Editing an antibody interface against a DNA polymerase V subunit

A site made largely of loops, rich in acidic, basic and amide side chains, poses a chemical problem: polar groups give up water on binding and need partners in return. The target here was such a site on the autoproteolytic subunit of translesion error-prone DNA polymerase V from Xanthomonadaceae. All structures and outcomes were computed, and no affinity was measured.

Target sequence: MNMRVACGFPSPAEDFQSGPMSLTDLVVRNPTATFYATAEGESMEGFDIHDGDTLVLDRSIDAQDGDICLVVWDGGLLVKQLYARQGTVRLLSGHPDHPPIELGDGEELHVWGVVTWSFRKHFKRKA

Starting antibody Fv: VH: EVQLQQSGAELVKPGASVKLSCTASGFKSPLSHVHWVKQRPEQGLEWIGRIDTIFGDTRYDPKFQGKATITADTSSNSAYLQVSSLTSEDTAVYYCARRPQVLSALDYWGQGTSVTVSS VL: DIQMTQTTSSLSASLGDRVTISCRASQDIGDYLNWYQQKPDGTVKLLIYYASDLYSGVPSRFSGSGSGTDYSLTISNLEQEDVATYFCQQTYSQIFTFGGGTKLEIK

Numbering is sequential along each chain. Antibody residues are marked VH or VL, and unmarked residues belong to the target. Each step edited the baseline, the best design so far, and was compared with it.

The first step put tryptophan in place of VH Asp57, isoleucine in place of VL Tyr49 and asparagine in place of VL Asp53, and predicted binding was much weaker. The aspartates had formed salt bridges with Arg59 and Arg85, and the tyrosine had hydrogen-bonded to the backbone of Gln86 and Gly87. The variant could not be placed reliably, leaving the cause unresolved.

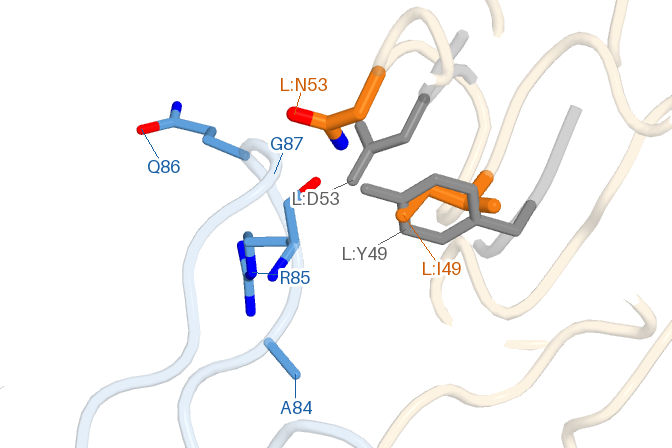
Asparagine at VL 53 and isoleucine at VL 49 near Arg85, Gln86 and Gly87, with old side chains gray, new ones orange and target residues blue. Each close-up shows one of several predicted models, with close polar atoms joined by dashes; only those that persist from model to model count as bonds in the text.

Glutamine in place of VH Arg99, in CDR-H3, was predicted to destabilize the complex. The arginine had paired with Asp62 and hydrogen-bonded to the Ala63 backbone, whereas glutamine only grazed Asp62. Contacts elsewhere with Arg59, Ile61 and Gln64 also disappeared.

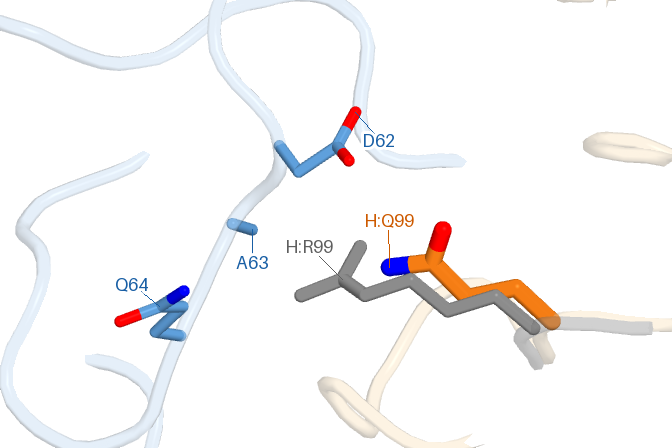
Glutamine at VH 99 with Asp62, Ala63 and Gln64.

Asparagine in place of VH Phe55, in CDR-H2, left predicted binding about the same. The ring had rested against Arg59 and Trp112, while asparagine hardly reached Arg59, suggesting that this packing contributed little.

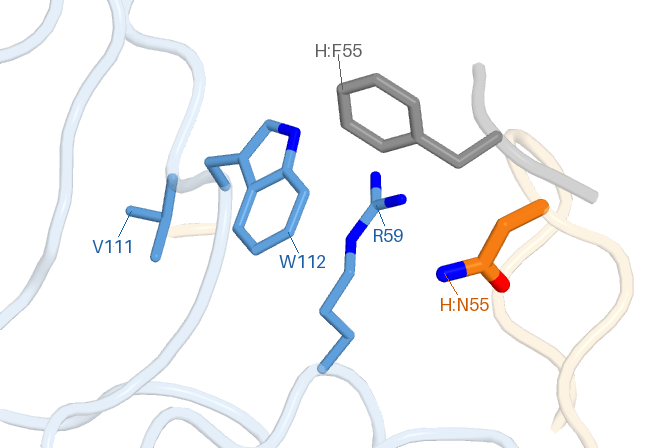
Asparagine at VH 55 with Arg59 and Trp112.

With isoleucine in place of VH Asp57, also in CDR-H2, predicted binding was stronger, and this became the baseline. A salt bridge to Arg59 gave way to packing against Ala33, Arg59 and Ser60. VH Asp52 took over the pairing with Arg59, so the design probably gained nonpolar contact while keeping that charge satisfied.

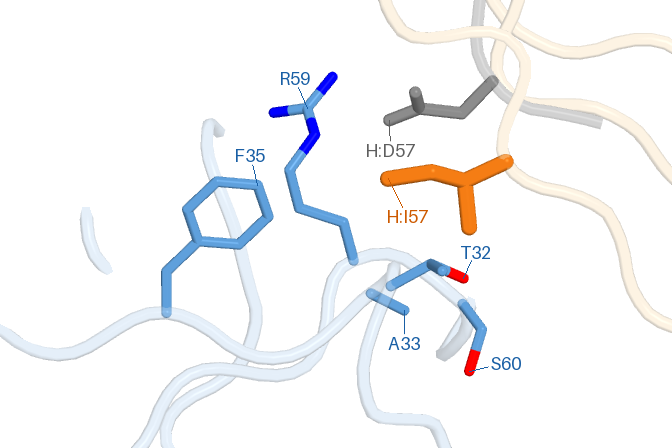
Isoleucine at VH 57 with Ala33, Arg59 and Ser60.

Threonine in place of VL Ser52, in CDR-L2, made no appreciable difference to the prediction and was not kept. It hydrogen-bonded to Arg85, which serine had only brushed, but the bond brought no evident benefit.

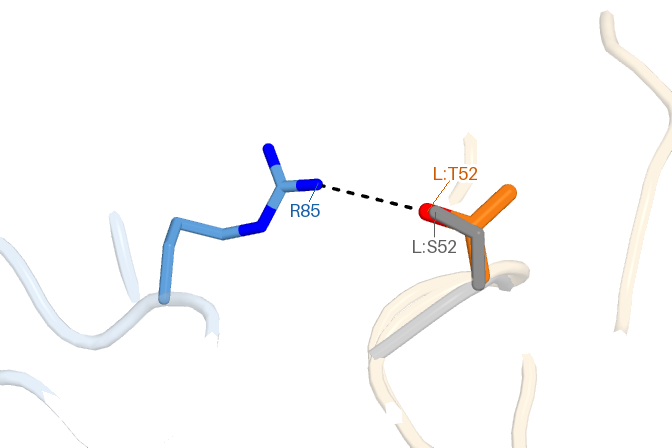
Threonine at VL 52 with Arg85.

The next step put serine in place of VH Asp52, lysine in place of VH Arg59 and isoleucine in place of VL Tyr32, and was predicted to destabilize the complex greatly. Serine lost the salt bridge to the target's Arg59, lysine lost the bonds to Asp58 and Ser60, and isoleucine still met Gln64 but lost the Asp65 backbone bond. These losses could not be weighed separately.

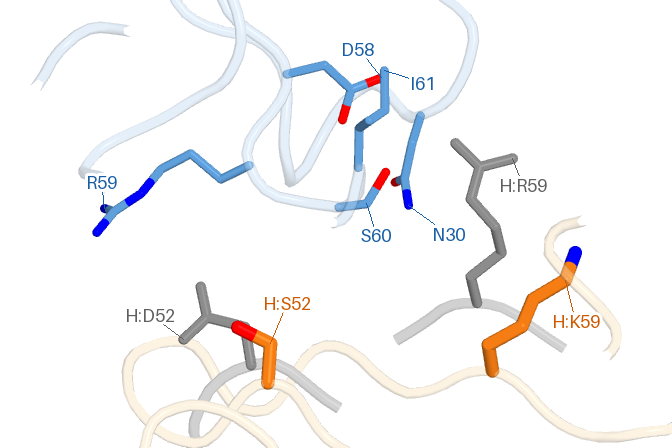
Lysine at VH 59 and serine at VH 52 with the target's Asp58, Arg59 and Ser60.

Threonine in place of VH Ser29, aspartate in place of VH Phe55 and lysine in place of VL Tyr32 together gave weaker predicted binding. Threonine touched Glu108 without serine's hydrogen bond, aspartate traded ring packing for a salt bridge to Arg59, and lysine preserved the contacts with Gln64 and Asp65. The new charge pair apparently did not offset the other changes.

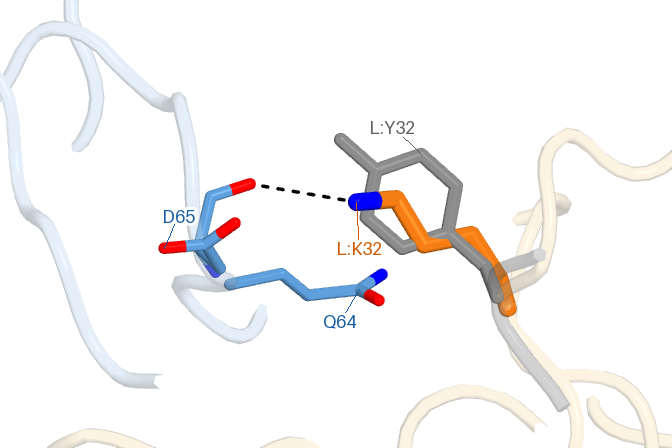
Lysine at VL 32 with Gln64 and Asp65.

Arginine in place of VH Ser104, in CDR-H3, weakened predicted binding sharply. Serine had lain against Gln64 and hydrogen-bonded to the backbone of Asp62 and Ala63. No reliable arrangement emerged for the variant, plausibly because arginine was too long for so close an approach.

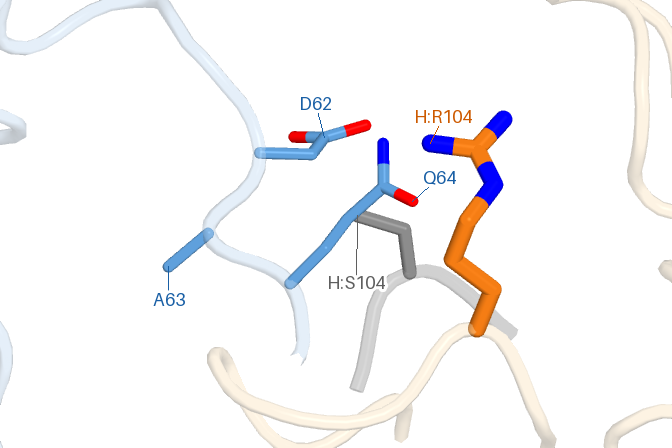
Arginine at VH 104 with Asp62, Ala63 and Gln64.

Asparagine in place of VH Phe55 with tyrosine in place of VL Asp53 was predicted to destabilize the complex severely, and yielded no dependable model. The asparagine had been tolerated alone in an earlier baseline, so suspicion fell on the loss of the aspartate, which had paired with Arg85 and bonded to the Gln86 backbone.

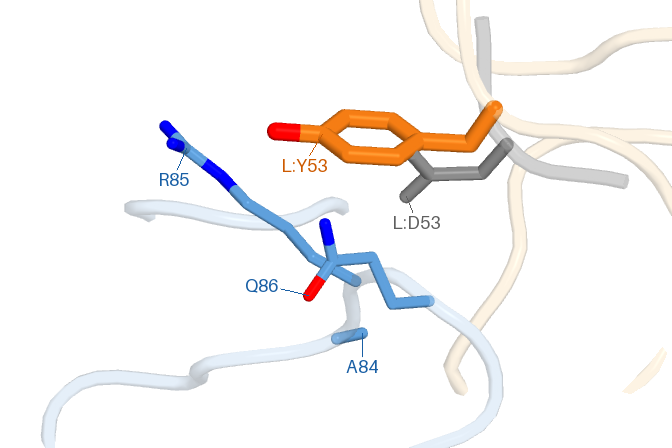
Tyrosine at VL 53 with Ala84, Arg85 and Gln86.

With leucine in place of VH Val102, in CDR-H3, predicted binding was far weaker. Valine had fitted against Leu82, Ala84 and Val89; leucine exchanged Ala84 for Leu109, and VH Ser104 lost its bond to the Asp62 backbone. The longer side chain may have displaced the loop.

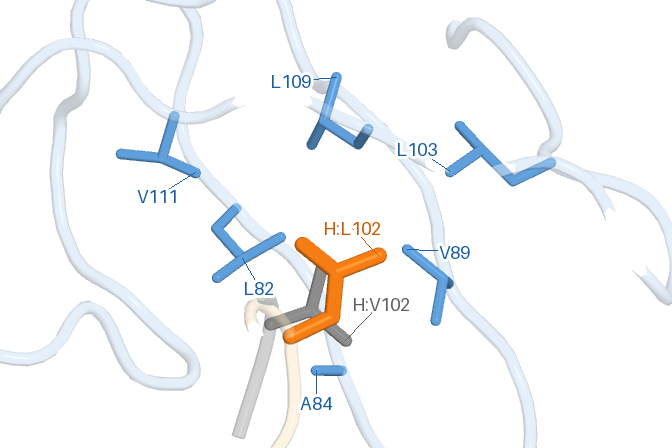
Leucine at VH 102 with Leu82, Ala84, Val89 and Leu109.

Asparagine in place of VH Phe55 with tyrosine in place of VL Gln94 was predicted to stabilize the complex, and both entered the baseline. In CDR-L3, glutamine had touched Ile61 and bonded to the Asp62 backbone. Tyrosine lay against Arg29 and Ile61 and hydrogen-bonded to Asp58 and Ser60, a combination suited to a ring bearing a hydroxyl. Asparagine again gave up the Trp112 contact, making tyrosine the likelier contributor, although it was never tested alone.

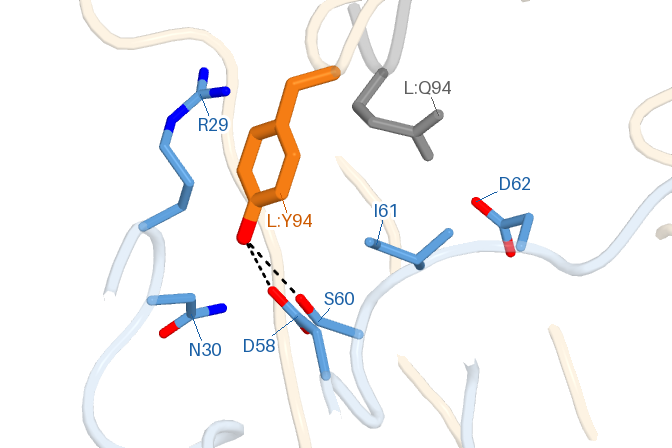
Tyrosine at VL 94 with Arg29, Asp58, Ser60 and Ile61.

Leucine in place of VL Tyr49 and alanine in place of VL Tyr94 led to weaker predicted binding. Leucine, at a framework position, could not bond to the backbone of Gln86 and Gly87, and alanine retained only a faint contact with Ile61. Either loss could have accounted for the result.

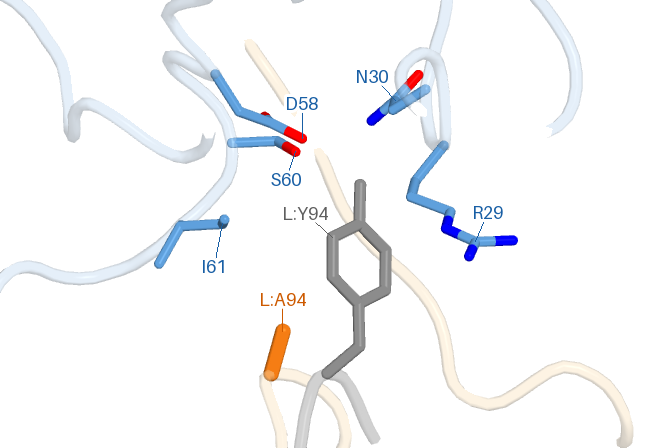
Alanine at VL 94 with Arg29, Asp58, Ser60 and Ile61.

Asparagine in place of VH Arg99 left predicted binding essentially unchanged and was not adopted. It stayed against Asp62 without the salt bridge or the Ala63 bond, while VH His33 gained a hydrogen bond to Asp62. Despite the earlier glutamine result, a positive charge here seemed dispensable in this baseline.

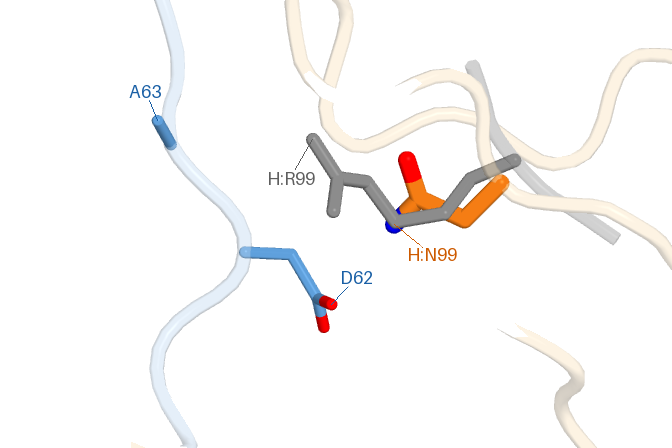
Asparagine at VH 99 with Asp62 and Ala63.

Tyrosine in place of VH His35 with lysine in place of VH Arg59 was predicted to destabilize the complex. Tyrosine kept histidine's hydrogen bond to Asp62 and added packing. Lysine held Ser60 but lost the salt bridge to Asp62, as did VH Arg99, and VL Tyr94 lost its bond to Asp58.

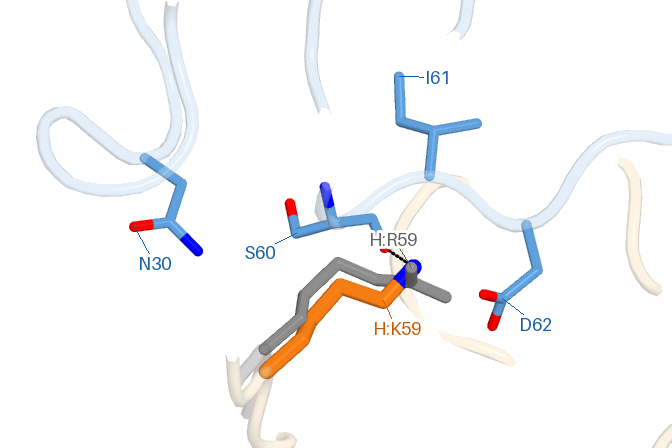
Lysine at VH 59 with Ser60, Ile61 and Asp62.

Threonine in place of VH Ser29, tyrosine in place of VH His35 and glycine in place of VH Ala105 gave stronger predicted binding and formed a new baseline. Tyrosine, in CDR-H1, again added packing to the Asp62 hydrogen bond. VH 29 remained marginal to Glu108, and VH 105 made no lasting contact before or after. VL Tyr50 and VL Ser52 gained bonds to Arg85, while VH Arg59 and VH Arg99 again lost their salt bridges to Asp62. The contacts did not single out a responsible edit.

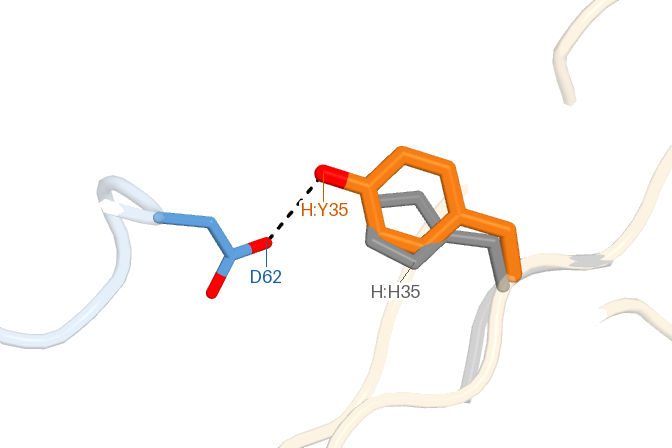
Tyrosine at VH 35 with Asp62.

With lysine in place of VH Arg99, histidine in place of VL Tyr50 and threonine in place of VL Asp53, predicted binding was weaker. Lysine lost a bond to the Asp62 backbone, histidine touched Arg85 but no longer Gln64 or Asp65, and threonine held Gln86 without the Arg85 salt bridge. A looser CDR-L2 grip was a plausible, unproven cause.

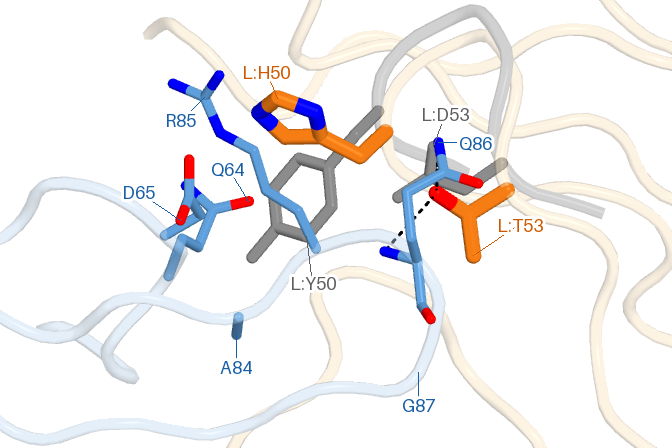
Histidine at VL 50 and threonine at VL 53 with Gln64, Asp65, Arg85 and Gln86.

The best design overall therefore carried VH Thr29, VH Tyr35, VH Asn55, VH Ile57, VH Gly105 and VL Tyr94. Its interface was modelled with confidence, and its predicted binding was far stronger than at the start.

Final sequence: VH: EVQLQQSGAELVKPGASVKLSCTASGFKTPLSHVYWVKQRPEQGLEWIGRIDTINGITRYDPKFQGKATITADTSSNSAYLQVSSLTSEDTAVYYCARRPQVLSGLDYWGQGTSVTVSS VL: DIQMTQTTSSLSASLGDRVTISCRASQDIGDYLNWYQQKPDGTVKLLIYYASDLYSGVPSRFSGSGSGTDYSLTISNLEQEDVATYFCQQTYSYIFTFGGGTKLEIK

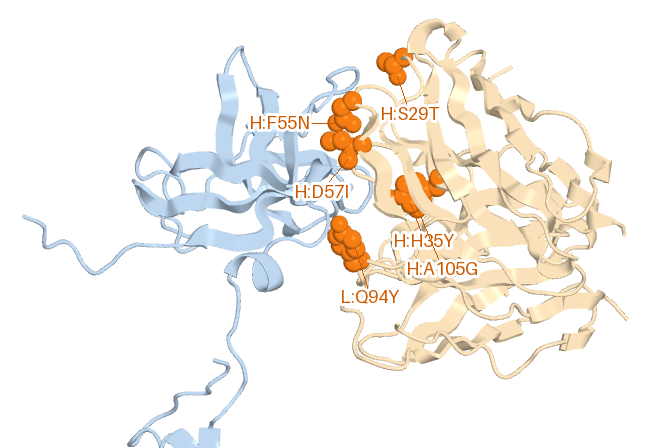
The final complex, with the target pale blue, the antibody pale orange and side chains that differ from the start as orange spheres.

The predictions favored a binder that surrounded the target segment from Asp58 to Asp65 and also held Arg85 and Gln86. The clearest preferences were for a branched nonpolar side chain at VH 57 against Ala33, Arg59 and Ser60, a compact valine at VH 102 against Leu82 and Ala84, and a small serine at VH 104. Combined edits gave more tentative support to tyrosines at VL 94, VL 32, VL 50 and VH 35, each joining packing to hydrogen bonding, and to arginine at VH 59 beside Ser60 and aspartate at VL 53 opposite Arg85. The changes to avoid, on these predictions, were enlarging VH 102 or VH 104, putting glutamine at VH 99, and stripping polar partners from the target's loop backbone.